Target: type II toxin-antitoxin system PemK/MazF family toxin, from bacteria.

Target sequence: MKRPSDIIIDDFTDINLRTVVHVPIIVVCKNTSDYPGKYTARLWDIHKKPTRFVLVKEKIEEIRRCIPPHMARFEPESIDDPVIVETWI

Starting nanobody, numbered sequentially along the chain: QVQLQESGGGLVQPGGSLRLSCAASGDTSSIILVGWYRQAPGHQRELVAVKLNDGSTSYTESVKGRFTISRDNARKMVYLQMNSLKPEDTAVYYCNANTEISLYRGPDAEDYWGQGTQVTVSS

The predicted pose of the binder on its target:
Amino acid sequence: MKRPSDIIIDDFTDINLRTVVHVPIIVVCKNTSDYPGKYTARLWDIHKKPTRFVLVKEKIEEIRRCIPPHMARFEPESIDDPVIVETWI
Amino acid sequence: QVQLQESGGGLVQPGGSLRLSCAASGDTSSIILVGWYRQAPGHQRELVAVKLNDGSTSYTESVKGRFTISRDNARKMVYLQMNSLKPEDTAVYYCNANTEISLYRGPDAEDYWGQGTQVTVSS
């Protein structure tokens, strides 16, 4: 069953994330099946609902430069999905 | 339902300008973002610009400072002003409108697309 296509944007700092979701969360992953070998940053709502908005970059530093400056970085828990690198809230 | 129709494409010299128009018809009240995509031969379709209802915009890096997306809700129009055009901007340009941004949409989720308008930049 097909899911909707991702909306691949260049930079989350361009967008007012609160007009997209109520409480924005950005989940950073590496080497997902959809984007092998890449870092991705996907916008989620706090109710654990992923959106179609995603950054796709070669290097983690490129992702981090594209995170709104007021958000804080958190390391994954040991039981989180192993592709998760970090989360921003 | 929403129908989108692009216009304003054509042949232009490098450094020139074009203004693309996208006319929307039907019930547009559920549109939460609009955008322009482009597809060159042998390439996947890529986002060029997106505009949300709060007025915020995002552009692909290669067009920043040269392209401007705008929207006239009263006339149900979306525009793309393209300045300082380069040969690598040659593509079919598609207007896009979306009513939902969640990945959990059903398989019938509504993304609206126009038929495309050709932009050719050649020296």
């Amino acid at each position: 069953m097909k899911r909707p296509s991702d909306i691949i944007i260049d930079d989350f700092t361009d967008i007012n994330l609160r007009t997209v979701v109520h409480v924005p969360i950005i989940v950073v992953c590496k080497n997902t099946s959809d984007y092998p070998g890449k870092y991705t940053a996907r916008l989620w709502d706090i109710h654990k609902k992923p959106t179609r908005f995603v950054l796709v970059k070669e290097k983690i530093e490129e992702i981090r430069r594209c995170i709104p400056p007021h958000m804080a970085r958190f390391e994954p828990e040991s039981i989180d999905d192993p592709v998760i690198v970090e989360t921003w809230i | 339902q929403v129908q989108l129709q692009e216009s304003g494409g054509g042949l232009v010299q490098p450094g020139g300008s074009l203004r693309l128009s996208c006319a929307a018809s039907g019930d547009t009240s559920s549109i939460i973002l609009v955008g322009w995509y482009r597809q060159a031969p042998g390439h996947q379709r890529e986002l060029v610009a997106v505009k949300l209802n709060d007025g915020s915009t995002s552009y692909t890096e290669s067009v920043k400072g040269r392209f401007t997306i705008s929207r006239d809700n009263a006339r149900k129009m979306v525009y793309l002003q393209m300045n300082s055009l380069k040969p690598e901007d040659t593509a079919v340009y598609y207007c896009n409108a979306n009513t939902e941004i969640s990945l959990y949409r059903g398989p019938d989720a509504e993304d609206y697309w126009g038929q495309g308008t050709q932009v050719t930049v050649s020296s």

All structures and binding effects here are computed estimates that only experiments could confirm.

## Variant 1

Q: In the binder's CDR3 loop, N98 grazes target R52, Y104 packs against target K49 and P50, and R105 touches target P4 near the like-charged R52. Does N98Q+Y104F+R105V make predicted binding less effective?

A: No, about equally effective, so the starting design remains the parent sequence. The binder shifts: Q98 hydrogen-bonds to target R52, F104 meets target V21, D45, K49 and T51, and V105 pairs backbones with target P50. Losses at binder E100 and I101 may offset these gains.

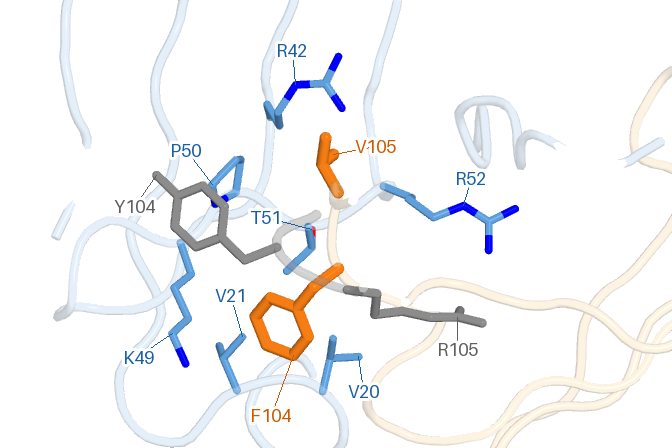
Y104F and R105V near target V21, K49, P50 and R52, with old side chains gray, new ones orange and target residues blue. These views use one predicted model apiece and draw its polar contacts as dashes; the text goes by what most predictions agree on, which may be fewer bonds.

## Variant 2

Q: Binder N98 and S102 both brush target R52, and S102 also skims target P4, P50 and T51. Any predicted binding penalty from N98Q+S102A?

A: Yes, a penalty. Q98 and the A102 backbone hydrogen-bond to target R52, but binder I101 leaves target V20 and T51. Variant 1 tolerates that same loss, so the contacts do not clearly explain the decline.

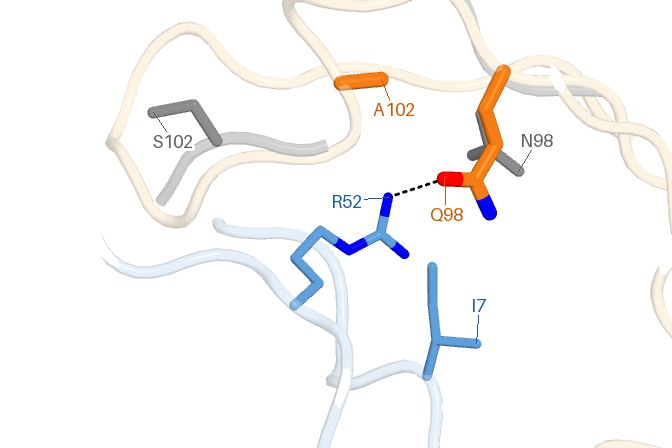
S102A and N98Q with target I7 and R52.

## Variant 3

Q: Binder L33, in CDR1, rests on target F53, while binder L103 lies against target R42 and P50 through R52. Is L33Q+L103D predicted to bind more strongly or weakly than the parent sequence?

A: Far more weakly, with no reliable pose. Both mutations put polar groups where leucine provided nonpolar packing, and either could be responsible.

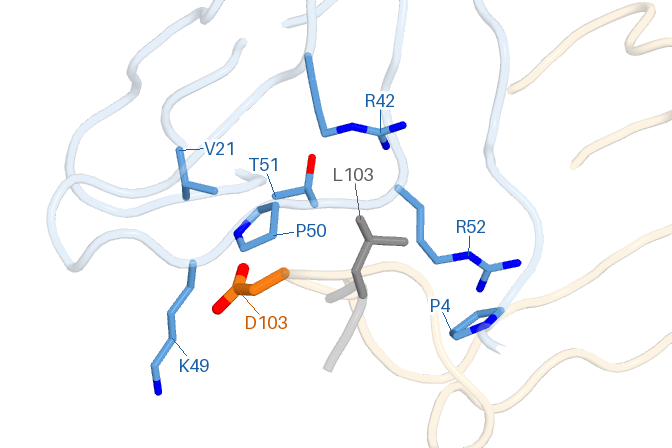
L103D with target R42, P50, T51 and R52.

## Variant 4

Q: Binder D54, in CDR2, hydrogen-bonds to target T19, N98 grazes target R52, and L103 pairs backbones with target P50. Would D54Q+N98H+L103I be expected to raise or lower binding?

A: Lower it sharply, leaving the pose uncertain. Isoleucine is still nonpolar, but its branch beside the backbone may fit poorly. The other mutations could also be the cause.

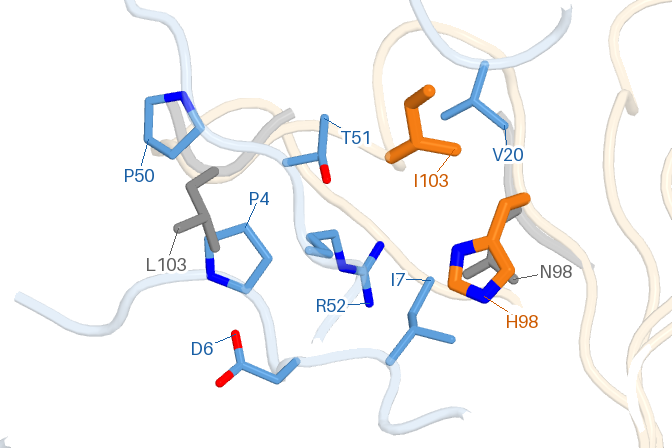
L103I and N98H near target P50, T51 and R52.

## Variant 5

Q: Binder L33 contacts target F53, and binder L52, in CDR2, contacts target I15. In short, what is the expected effect of L33I+L52D?

A: Binding is expected to diminish greatly, and no dependable pose emerges. Burying aspartate against isoleucine is probably costly, though the altered shape at position 33 may contribute.

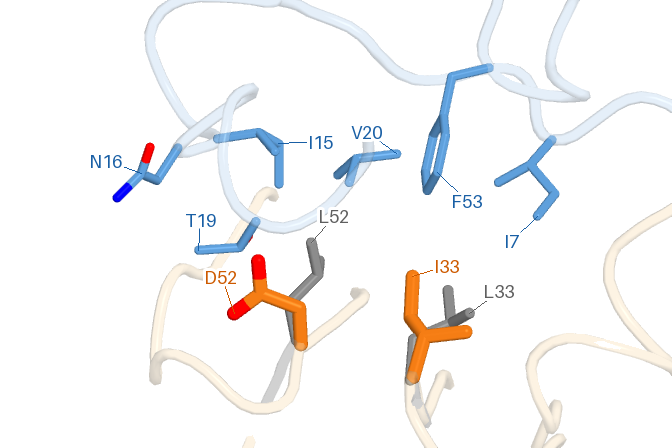
L52D and L33I near target I15, V20 and F53.

## Variant 6

Q: Binder L33 sits against target F53, and binder Y104 against target K49 and P50. With L33Y+Y104G, is binding predicted to drop?

A: Yes, steeply, and the binder cannot be placed with confidence. Tyrosine may crowd target F53, while glycine removes a ring's packing surface and may loosen CDR3.

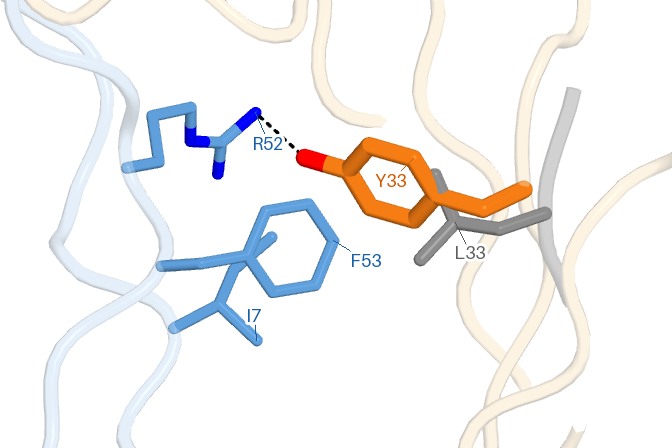
L33Y with target I7, R52 and F53.

## Variant 7

Q: Binder D54 hydrogen-bonds to target T19, S56 skims target D14 through N16, and D111, in CDR3, forms a salt bridge with target R52. Does D54I+S56G+D111E make predicted binding less effective?

A: No, about equally effective, and the parent sequence stays. In a shifted pose, I54 bonds to target T19 through its backbone, and binder G55 pairs with the target N16 backbone. E111 keeps the salt bridge. Backbone bonds may be compensating for the lost aspartate at 54.

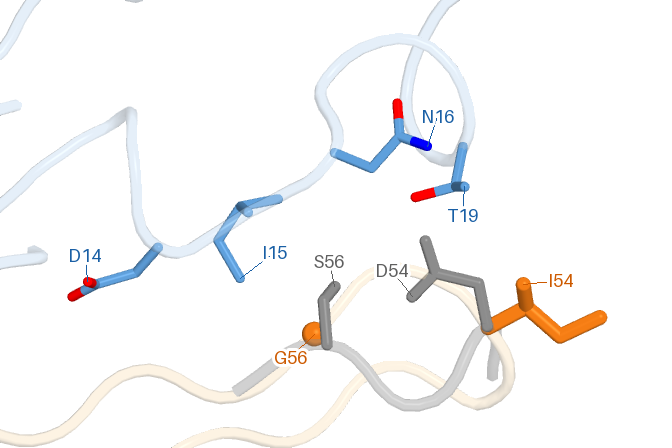
D54I and S56G with target D14, I15, N16 and T19.

## Variant 8

Q: Binder E100 makes a backbone hydrogen bond to target R52, and Y104 packs against target K49 and P50. Any predicted binding penalty from E100K+Y104F?

A: None; it is a bonus, and this becomes the parent sequence. The binder moves, leaving K100 only brushing target T19 and V20, while F104 packs against target V21, K49 and T51. Binder L52 gains target T19 and V20, and S56 gains target I15.

Better nonpolar packing plausibly helps. However, Y104F also appears in the neutral variant 1, so it cannot take sole credit.

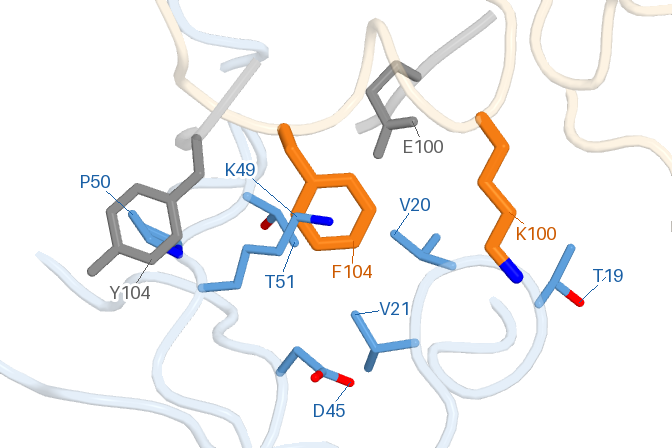
Y104F and E100K with target T19, V20, V21, K49 and T51.

## Variant 9

Q: Binder N98 now hydrogen-bonds to target R52, which also forms a salt bridge with binder D111. Is N98Q+D111I predicted to be a stronger or weaker binder?

A: A much weaker one, without a trustworthy pose. N98Q is tolerated in variant 1, which points tentatively to the loss of the arginine's acidic partner.

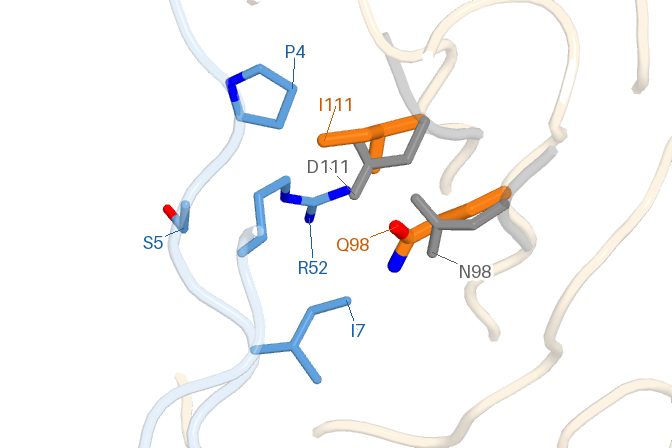
N98Q and D111I near target P4, I7 and R52.

## Variant 10

Q: Binder S30, in CDR1, has no steady contact, and the S102 backbone bonds to target R52. Binder R105 now forms a salt bridge with target D34 but lies near the positive target R3 and R42. Would S30N+S102A+R105K be expected to raise or lower binding?

A: Raise it, and all three mutations enter the parent sequence. N30 has no steady contact either, and A102 keeps the backbone bond. K105 switches its salt bridge to target D6 and leaves R3, though it stays near R42. Reduced repulsion is a plausible reason, but no variant isolates it.

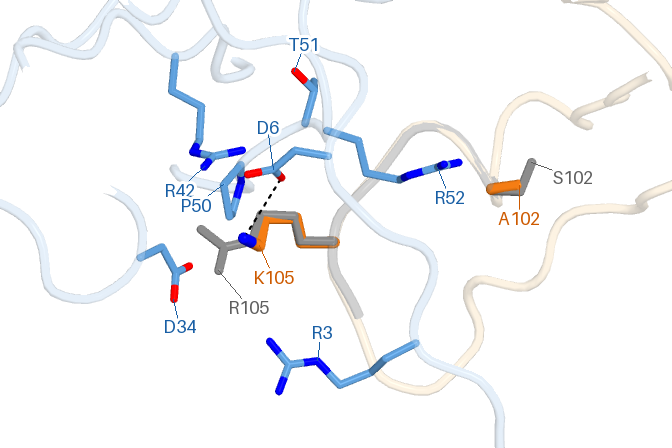
R105K and S102A with target R3, D6, D34, R42 and R52.

## Variant 11

Q: Binder L33 packs against target F53, Y59 in CDR2 grazes target D10, and the A102 backbone bonds to target R52. What is the expected effect of L33T+Y59L+A102L?

A: Binding is expected to diminish severely, with no convincing pose. Threonine offers target F53 less nonpolar surface, and leucine may be too bulky at 102, but the causes cannot be separated.

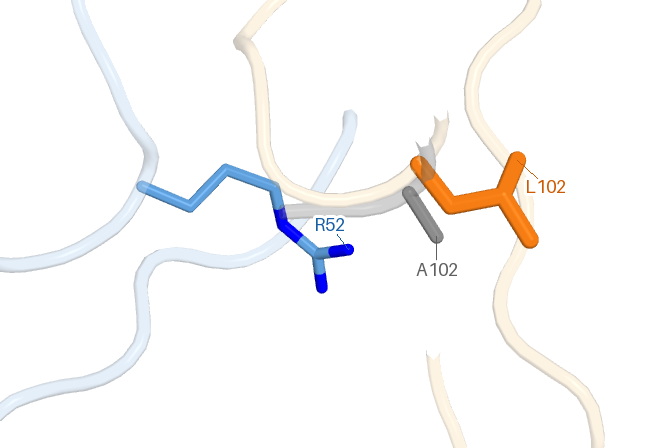
A102L with target R52.

## Variant 12

Q: In CDR3, binder A109 and D111 both touch target P4, and D111 pairs with target R52. With A109G+D111I, is binding predicted to drop?

A: Yes, by a wide margin. Neither new residue holds a steady contact, and the displaced binder loses the bond between its S58 and target D14. Together with variant 9, this suggests that position 111 needs an acid.

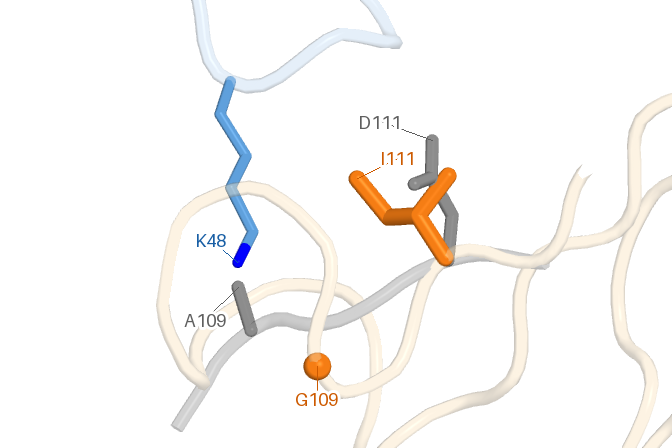
D111I and A109G with target K48.

## Variant 13

Q: Binder D54 now hydrogen-bonds to target N16 and T19, while S56 touches target I15 and bonds to the N16 backbone. Does D54N+S56I make predicted binding less effective?

A: Yes, far less effective, and the pose is unresolved. Variant 7 tolerates losing both side chains in an earlier parent sequence, so isoleucine's bulk at 56 may matter more than the missing charge or hydroxyl.

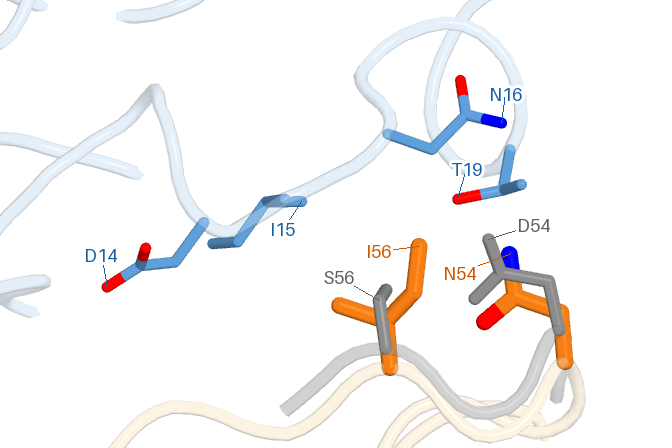
S56I and D54N with target D14, I15, N16 and T19.

## Variant 14

Q: In CDR2, binder S56 contacts target I15 and N16, and S58 hydrogen-bonds to target D14. Any predicted binding penalty from S56N+S58K?

A: Yes, a large one. N56 only packs against target N16. K58 forms a salt bridge with target D10, but binder K64 loses its own bridge there, and binder L52 leaves target V20. The larger side chains apparently trade away a close fit for no net gain in charge pairing.

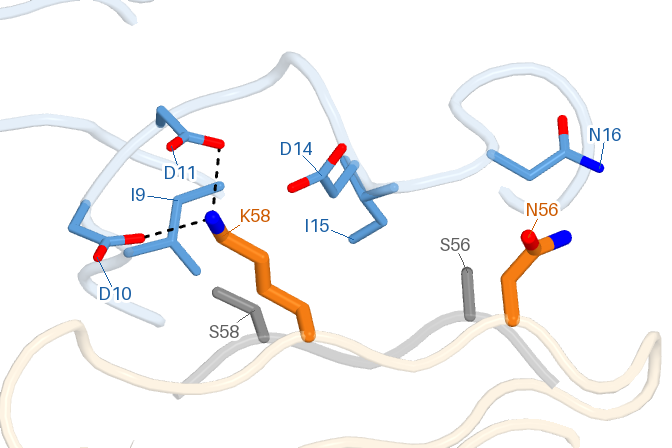
S58K and S56N with target D10, D14, I15 and N16.

## Variant 15

Q: Binder L52 packs against target I15, T19 and V20, S58 bonds to target D14, and K105 pairs with target D6. Is L52H+S58R+K105D predicted to bind more strongly or weakly?

A: Far more weakly, with no credible pose. Aspartate could repel target D6, histidine may suit the nonpolar patch poorly, and arginine may crowd target D14.

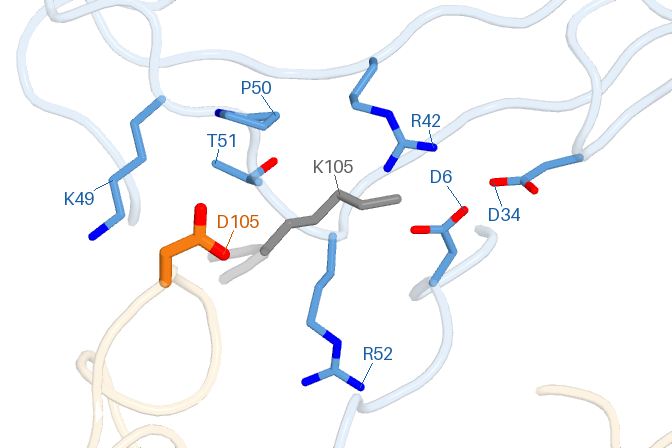
K105D with target D6, D34, R42 and R52.

## Variant 16

Q: Binder L52 covers target I15, T19 and V20, and D54 bonds to target N16 and T19. Would L52A+D54T be expected to raise or lower binding?

A: Lower it greatly. The binder slides, so A52 only skims target I7 and I8, T54 bonds to the target I8 backbone, and binder K64 loses target D10. Alanine is probably too small to anchor CDR2.

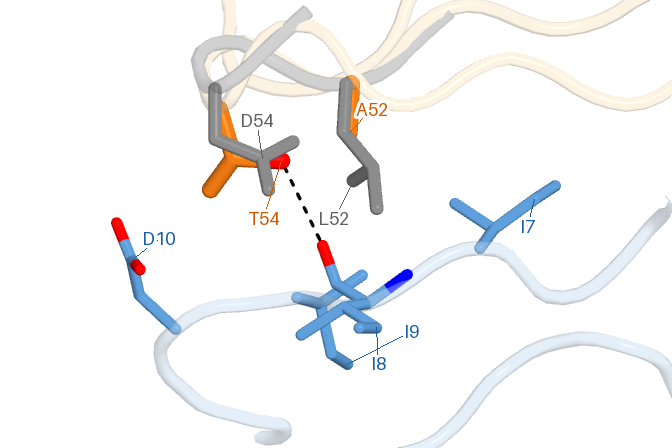
L52A and D54T with target I7, I8, I9 and D10.

## What this target wants

The best design is variant 10, carrying S30N+E100K+S102A+Y104F+R105K. It has a confidently modelled interface and is predicted to bind far better than the start.

Final sequence: QVQLQESGGGLVQPGGSLRLSCAASGDTSNIILVGWYRQAPGHQRELVAVKLNDGSTSYTESVKGRFTISRDNARKMVYLQMNSLKPEDTAVYYCNANTKIALFKGPDAEDYWGQGTQVTVSS

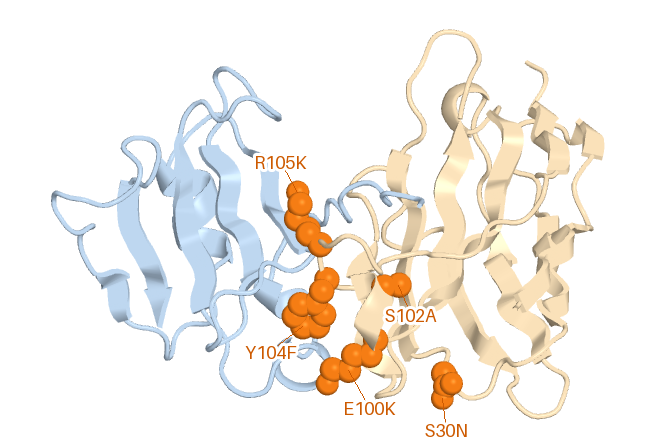
The whole final complex, with the target pale blue, the binder pale orange and mutated side chains as orange spheres.

The predictions favor nonpolar anchors: binder L33 and L103 against target F53, L52 against target I15 and V20, and F104 beside target V21. Every variant replacing one of these leucines fares far worse, although each also carries other mutations.

They also favor satisfying target R52, through an acid at binder 111, a hydrogen bond from N98 and backbone bonds from A102 and L103. Binder K105 complements target D6, although valine is tolerated there in an earlier design, and framework K64 pairs with target D10. Small serines at binder 56 and 58 suit target D14 through N16, while position 54 appears more adaptable.

On these predictions, avoid shrinking or charging the anchors, removing the acid at 111, and adding bulk at 56 or 58, even when it offers a new salt bridge.